Interviewer: How does a binder grip a surface of exposed strands, where charged and polar side chains sit among small hydrophobic patches? That is the problem for this nanobody against a DUF1425 domain-containing protein from Acidobacteriota.

The target sequence is: MQFQKAAALFLLLIALAGCRSRYIATTITNDTASPVSVVQVDYPSASFGTQSLAPGQTFSYRFKIQGSGLVKMTWLTADRKEMHANGPTLSEGQEGQLAIHLRANADPTFAFTSINGR

The starting nanobody is: EVQLVESGGGLVQPGGSLRLSCAASGFTFSDIFSIGWVRRAPGKGEELVARINLYNGRTSYADSVKGRFTISADISKNTAYLQMNSLRVEDTAVYYCAKVFYLANLGRVFILYWGQGTLVTVSS

The two are predicted to dock like this:
Amino acid sequence: MQFQKAAALFLLLIALAGCRSRYIATTITNDTASPVSVVQVDYPSASFGTQSLAPGQTFSYRFKIQGSGLVKMTWLTADRKEMHANGPTLSEGQEGQLAIHLRANADPTFAFTSINGR
Amino acid sequence: EVQLVESGGGLVQPGGSLRLSCAASGFTFSDIFSIGWVRRAPGKGEELVARINLYNGRTSYADSVKGRFTISADISKNTAYLQMNSLRVEDTAVYYCAKVFYLANLGRVFILYWGQGTLVTVSS
């Protein structure tokens, strides 16, 4: 194989290795004393959630990160009141864990931990 | 206090087009949620025809209408639309605008509020 052909193949393999999908592992924990329902998280590349979340229960989901933007969340309280909160702004290329805790009479907490900066 | 008011229904021939509108009051489209169109044909159950996520713009359609119907929203006007093209007799139904939650990972929709509906009749 000519030197130029081997170099071109090597550069192509490096480019392909750098194009893998990246994911955010999300957890949502209900730290309140009441059940919540229709818990939904939205990001530019994803919409996901769970139908119900009992007190102390955790829901887990991995979403593919594409595009940059704010993490948004909605849920229903036990008395069917619609709630919403804004989480962090994430950027394409980030990878890690997003821990969300629903709290009584307070905004949820959002904690993002990069997989490479743990 | 939340209201959804549909308009734009009527009588149309097969192959024709209609554009439905849904005006929201008592809430704003700048909140996180989805808007959907649900139809109820005579003697049949409810069918979620289309929905749009107002944050990320993601849409989905029932197989029966894909390629013919388009959902959209104008957030500044608190209004959602359903453009219905190439209408068929089987599209005859009352069409309701609904404020919905959509859990895409479960393929489930939860309808929070309904409008009063607008009648679409497709007949030659």
């Amino acid at each position: 194989m000519q030197f130029q052909k081997a170099a071109a193949l090597f550069l192509l393999l490096i480019a392909l290795a750098g194009c893998r999908s990246r994911y955010i592992a999300t957890t949502i924990t209900n730290d309140t004393a009441s059940p919540v329902s229709v818990v939904q998280v939205d990001y530019p590349s994803a919409s996901f959630g769970t139908q119900s979340l009992a007190p102390g229960q955790t829901f887990s989901y991995r979403f593919k990160i594409q595009g940059s933007g704010l993490v948004k969340m909605t849920w229903l309280t036990a008395d069917r009141k619609e709630m919403h909160a804004n989480g962090p702004t994430l950027s394409e290329g980030q990878e890690g864990q997003l821990a969300i805790h629903l709290r009584a009479n307070a905004d949820p907490t959002f904690a993002f931990t990069s997989i490479n900066g743990r | 206090e939340v209201q959804l008011v549909e308009s734009g229904g009527g009588l149309v021939q097969p192959g024709g087009s209609l554009r439905l509108s849904c005006a929201a009051s008592g809430f704003t489209f700048s909140d996180i949620f989805s808007i959907g169109w649900v139809r109820r044909a005579p003697g049949k159950g409810e069918e979620l025809v289309a929905r749009i996520n107002l944050y990320n713009g993601r849409t989905s359609y029932a197989d029966s209408v894909k390629g013919r119907f388009t959902i959209s929203a104008d957030i500044s006007k608190n209004t959602a639309y359903l453009q219905m093209n190439s209408l068929r007799v089987e599209d005859t139904a009352v069409y309701y605008c609904a404020k919905v939650f959509y859990l895409a990972n479960l393929g489930r929709v939860f309808i929070l509020y309904w409008g009063q509906g607008t009648l679409v009749t497709v007949s030659s």

Designer: It has to match both shape and polarity, because burying a polar group without a partner costs energy. All structures and binding outcomes here are computed predictions, not measurements. Numbering runs sequentially along each chain, without an antibody scheme, and each mutant is built on the incumbent, the best design so far.

Interviewer: Is S30->D + N53->R + L54->A + F110->Y harmful or helpful to the complex?

Designer: Harmful, by prediction. In CDR2, R53 forms a salt bridge with target D42 but drops the hydrogen bond to S47, while binder Y55 and N56 lose contacts along target D42 to P44. Arginine may crowd its neighbours, though the substitutions cannot be judged separately.

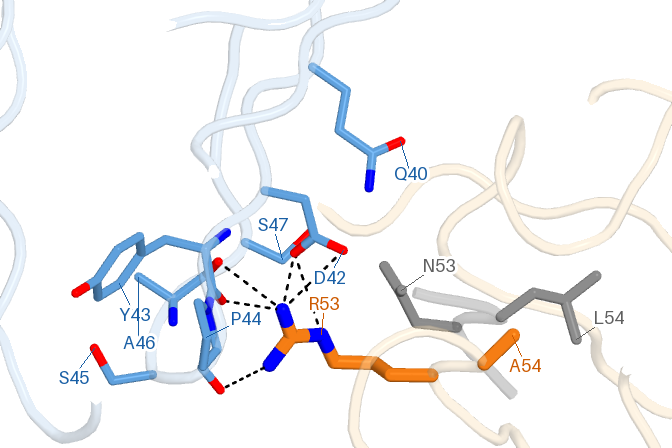
N53->R and L54->A near target D42, Y43, P44 and S47, with old side chains gray, new ones orange and target residues blue. Throughout, dashed lines are the polar contacts of just the one model drawn; the description keeps to bonds found in a majority of the models.

Interviewer: Does F33->N + Y55->W + Y102->M + A104->L bind more tightly or more loosely than the incumbent?

Designer: More loosely, the prediction says. Binder Y55 originally rests against target D42, Y43, P44 and K72, where tryptophan might fit poorly. However, the mutant's placement is too uncertain for contacts to explain the result.

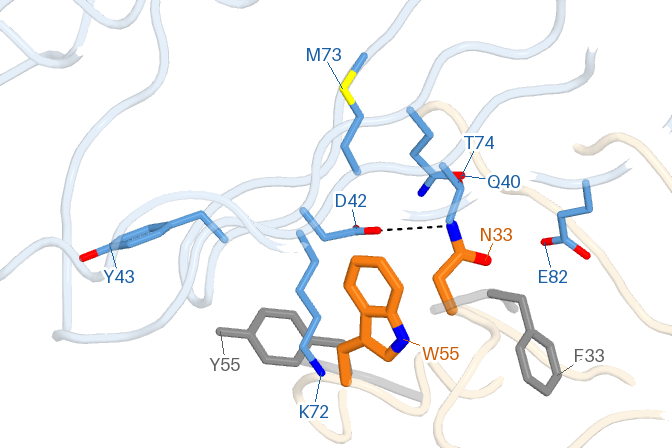
Y55->W and F33->N with target D42, Y43, K72 and E82.

Interviewer: After I32->P, does binding go down?

Designer: No, predicted binding goes up, and this becomes the incumbent. This CDR1 residue still touches target K72 and T74 but exchanges M73 for H84. Proline restricts the backbone, so it may hold the loop in a shape that suits these strands.

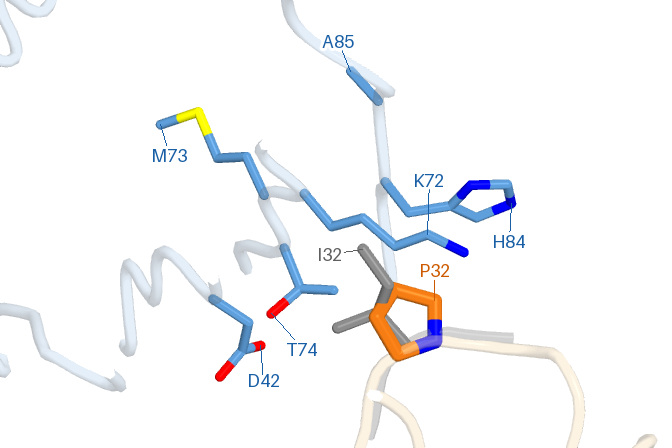
I32->P with target K72, M73, T74 and H84.

Interviewer: How would P32->Q + Y55->I + N105->F + F110->Q change the interaction?

Designer: It is expected to weaken it greatly. All three loops change, including binder N105, which in the incumbent lies against target F48 and Y61 and hydrogen-bonds to the G49 backbone. Phenylalanine's side chain cannot make that bond, but without a reliable placement the cause stays open.

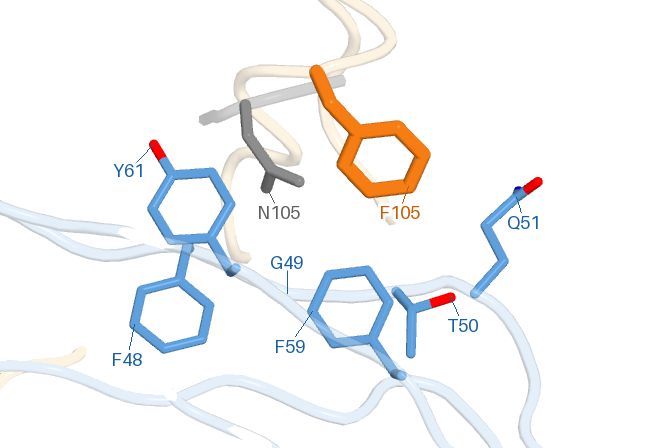
N105->F with target F48, G49 and Y61.

Interviewer: Is T28->D + F101->R + L103->P + Y113->R likely to make the binder stickier?

Designer: Yes, it is predicted to be stickier, and all four carry forward. Binder D28 gains a hydrogen bond to target H84, R101 gains one to target T74, and R113 forms a salt bridge with target E82. Binder P103 sits against target Q40, F48 and G49. Better polar pairing plausibly helps, but the credit belongs to the group.

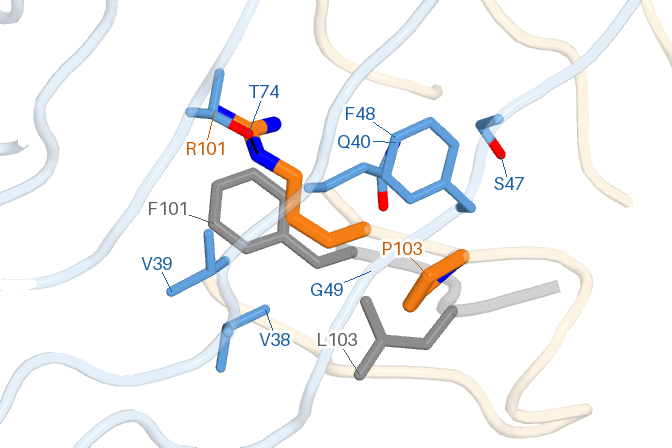
L103->P and F101->R with target V38, Q40, F48, G49 and T74.

Interviewer: Does R101->V help or harm the complex?

Designer: It harms the modelled complex. Valine touches target V38 and Q40 but loses arginine's contact and hydrogen bond with T74. Binder F33 now meets that threonine, apparently without compensating. The position seems to reward length and a polar tip.

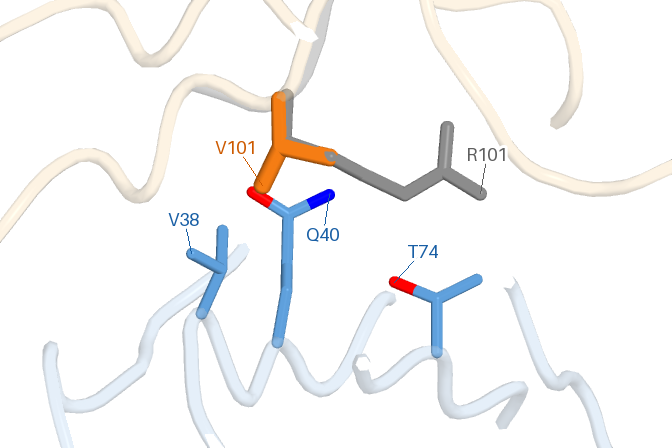
R101->V with target V38, Q40 and T74.

Interviewer: Is N56->M + N105->K a tighter or a looser binder?

Designer: Far looser, by prediction. Both asparagines hydrogen-bond to the target backbone, N56 at Y43 and A46, and N105 at G49. Their replacements still touch the target but make none of those bonds. That loss may explain the drop, though neither substitution is isolated.

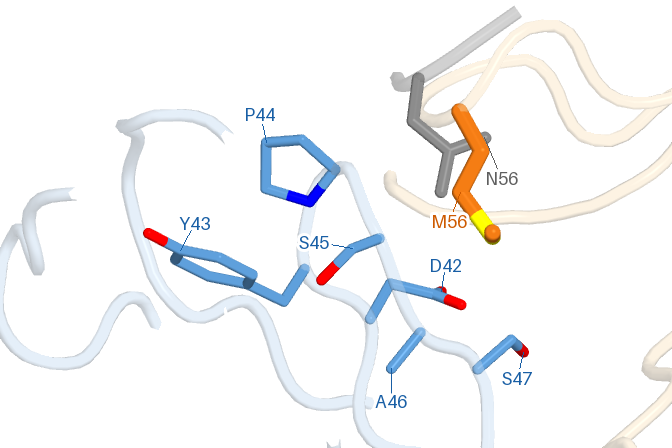
N56->M with target Y43, P44, A46 and S47.

Interviewer: Does binding fall with P103->S?

Designer: Yes, computed binding falls. Serine keeps target Q40 and F48 within reach and trades G49 for S47. With such similar contacts, I infer that proline's rigidity or its compact nonpolar ring matters in this part of CDR3.

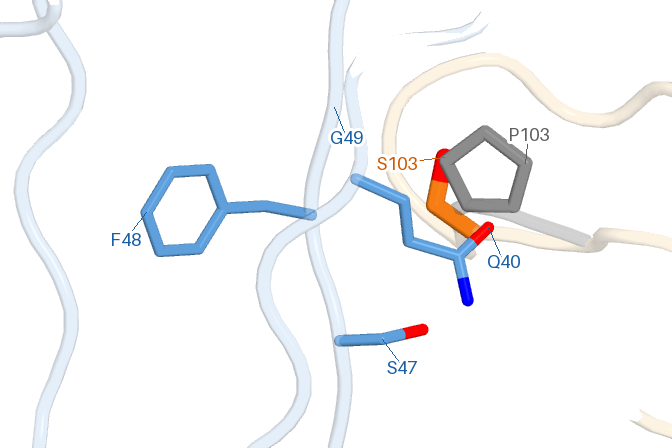
P103->S with target Q40, S47, F48 and G49.

Interviewer: What would Y102->L do to the interaction?

Designer: It would weaken it, according to the prediction. Binder Y102 uses its backbone to hydrogen-bond with target Q40 and S47, and leucine retains only the Q40 bond. The aromatic ring may help indirectly, by positioning the loop's main chain.

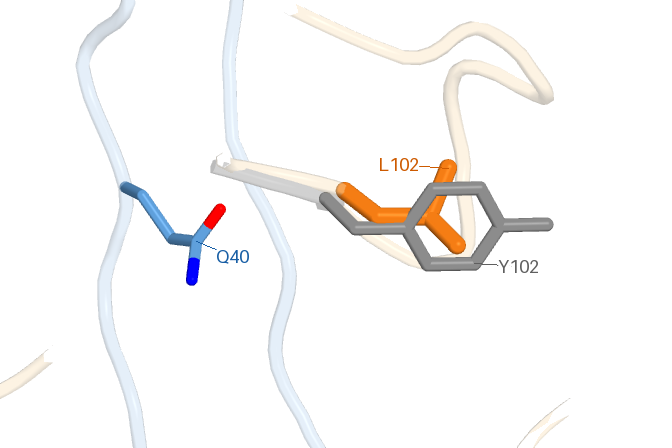
Y102->L with target Q40.

Interviewer: Should N53->S + N56->F make the binder stickier?

Designer: Yes, it is predicted to, and the pair joins the incumbent. Binder S53 has no lasting target contact, while F56 gives up backbone hydrogen bonds to lie across target D42, Y43, P44 and K72. Binder Y55 cedes some contacts, and R58 gains a salt bridge to target D42 and bonds to the Y43 and A46 backbone. CDR2 seems to redistribute its work, with arginine taking over the asparagines' polar partners.

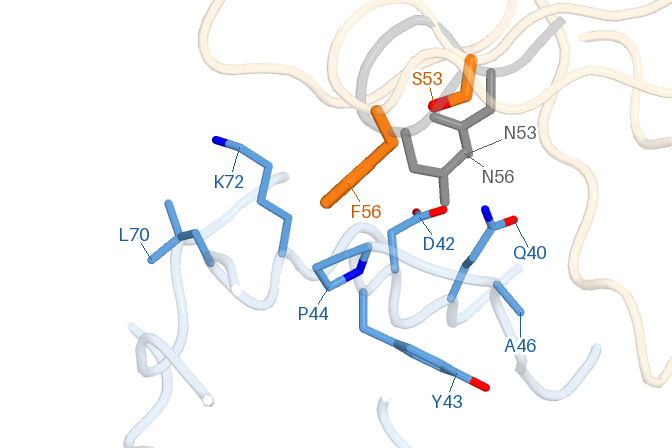
N56->F and N53->S with target D42, Y43, P44 and K72.

Interviewer: Is Y55->D + R58->F helpful or harmful?

Designer: Harmful, as modelled. Binder D55 makes a salt bridge with target K72 but also approaches the negative D42. Binder F58 keeps surface contact while losing arginine's polar bonds, and CDR1 loses hydrogen bonds too. Where opposite target charges adjoin, attracting one can mean repelling the other.

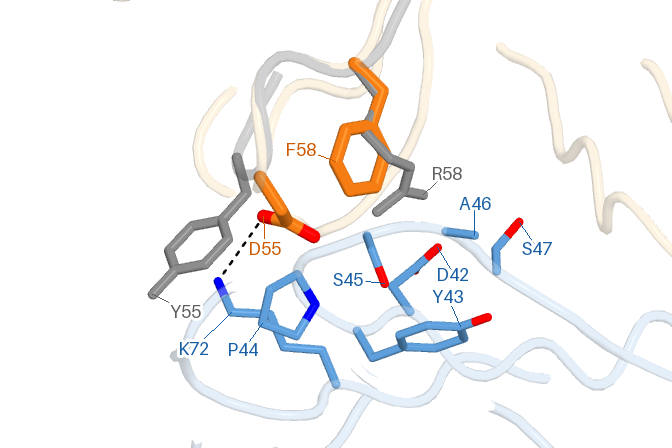
R58->F and Y55->D with target D42, P44, A46 and K72.

Interviewer: Against the incumbent, is F56->K + R113->N tighter or looser?

Designer: Looser, in the prediction. Of the target patch that phenylalanine covers, lysine touches only P44, and binder N113 loses the salt bridge to target E82. Binder R58 also loses its bridge to target D42. Binder Y55 recovers its earlier contacts, but apparently that is not enough.

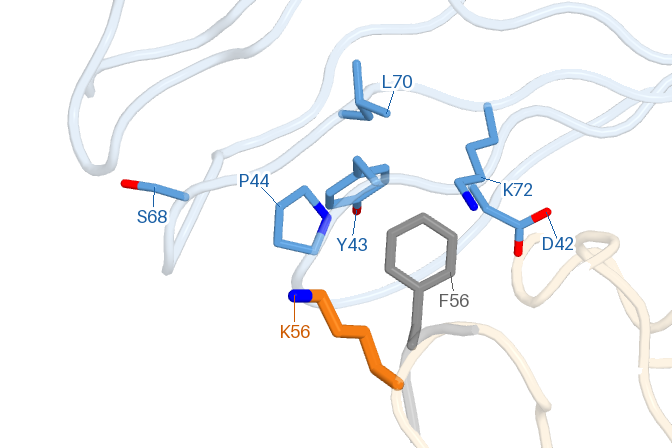
F56->K with target D42, Y43, P44 and K72.

Interviewer: Does binding go down after P103->Y?

Designer: Yes, predicted binding drops sharply. Tyrosine spreads to target V38, T50 and Q51 and bonds to the V39 backbone, but leaves F48, while hydrogen bonds shift in all three loops. The broader contact does not explain the loss. As with serine, the missing proline may alter the loop's shape.

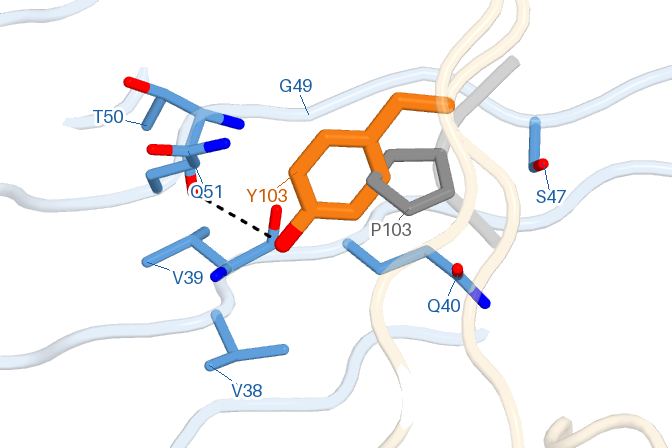
P103->Y with target V38, V39, Q40, T50 and Q51.

Interviewer: How would R101->Y + L106->I affect the interaction?

Designer: It is predicted to weaken it greatly. Binder Y101 stays against target V38 and Q40 but loses T74, and binder I106 keeps target T50 but loses G49. The lost threonine bond echoes the valine mutant, although either substitution could contribute here.

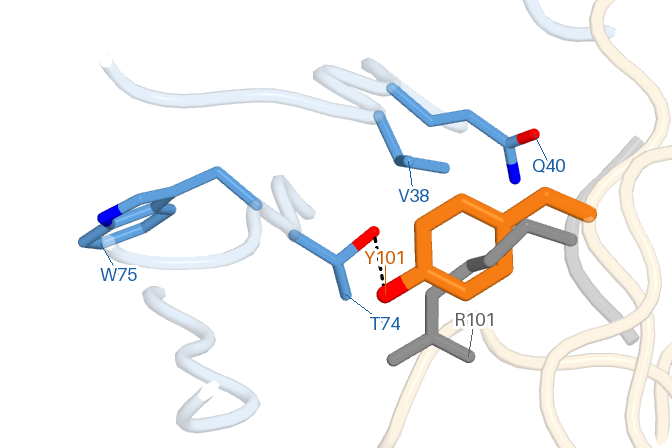
R101->Y with target V38, Q40 and T74.

Interviewer: Is R58->N + A104->Q likely to be stickier?

Designer: No, expected binding is about unchanged, so the incumbent stays. Binder N58 gives up the salt bridge to target D42 and bonds to the P44 backbone. Binder Q104 adds contact with target A46 and a bond between its own backbone and that of S47. Either the bridge is dispensable or the gains offset it.

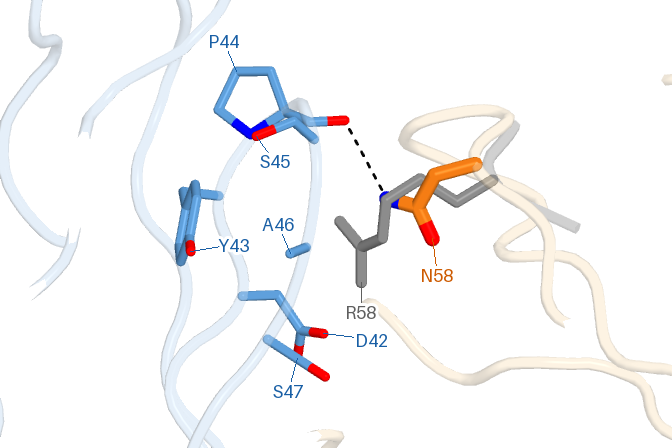
R58->N with target D42, P44, S45 and A46.

Interviewer: Does D31->T harm or help?

Designer: It harms predicted binding. Binder D31 lies near the like-charged target E82, so removing its charge looks attractive, but it also rests against target H84. Threonine makes no persistent contact, and the hydrogen bonds from binder D28 to target H84 and binder S30 to target K72 disappear. Aspartate may support the arrangement of CDR1.

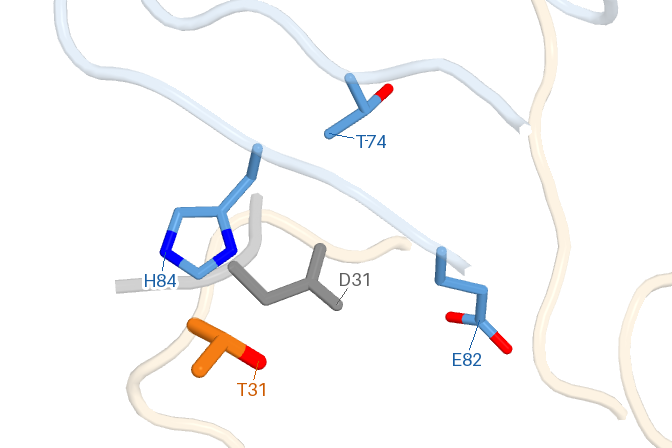
D31->T with target T74, E82 and H84.

Interviewer: Does D28->R + S30->I + P32->E + Y102->R give a tighter or a looser binder?

Designer: A looser one, as computed. Binder R28 and I30 lose the bonds to target H84 and K72. Binder E32 abandons proline's contacts and brings negative charge near target E82, while binder R102 loses the backbone bond to target S47. Any of these could contribute.

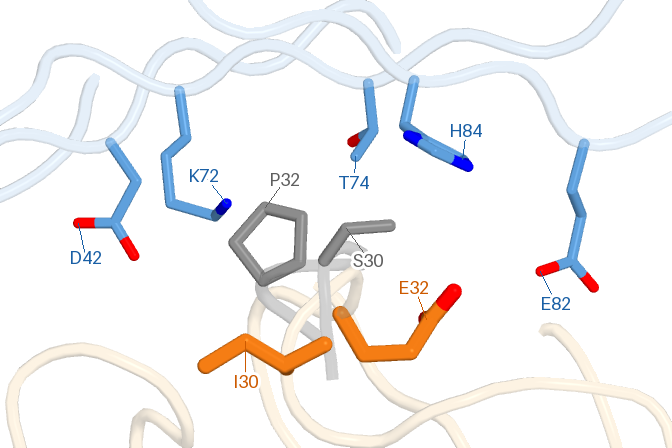
P32->E and S30->I with target K72, T74, E82 and H84.

Interviewer: Which design comes out best overall?

Designer: The one carrying T28->D + I32->P + N53->S + N56->F + F101->R + L103->P + Y113->R. It is predicted to bind far better than the start, with a confidently modelled interface.

Its sequence is: EVQLVESGGGLVQPGGSLRLSCAASGFDFSDPFSIGWVRRAPGKGEELVARISLYFGRTSYADSVKGRFTISADISKNTAYLQMNSLRVEDTAVYYCAKVRYPANLGRVFILRWGQGTLVTVSS

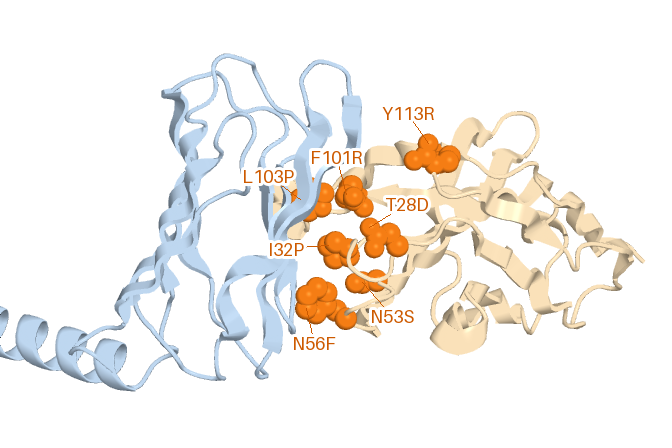
The whole final complex, with the target pale blue, the binder pale orange and side chains that differ from the start as orange spheres.

Interviewer: What does this target want from a binder?

Designer: The predictions favor well-shaped loops that pair polar groups along its strands. Single substitutions give the clearest evidence. They support proline at binder position 32 against target K72 and T74, and proline at 103 against target Q40, F48 and G49. They also support arginine at binder position 101 reaching target T74, tyrosine at 102, and aspartate at 31 despite the nearby like charge.

Grouped substitutions point less firmly to an aromatic ring at binder position 56 alongside a small serine at 53, aspartate at 28 for target H84, asparagine at 105 for the target G49 backbone, and a positive charge at 113, joining binder K99 at target E82. Binder R58 pairs with target D42 but may be replaceable.

The predictions disfavor replacing the prolines, losing the bond to target T74, or disturbing CDR1's hold on target K72 and H84. A bigger side chain or a new salt bridge is worth having only if the surrounding loop still fits.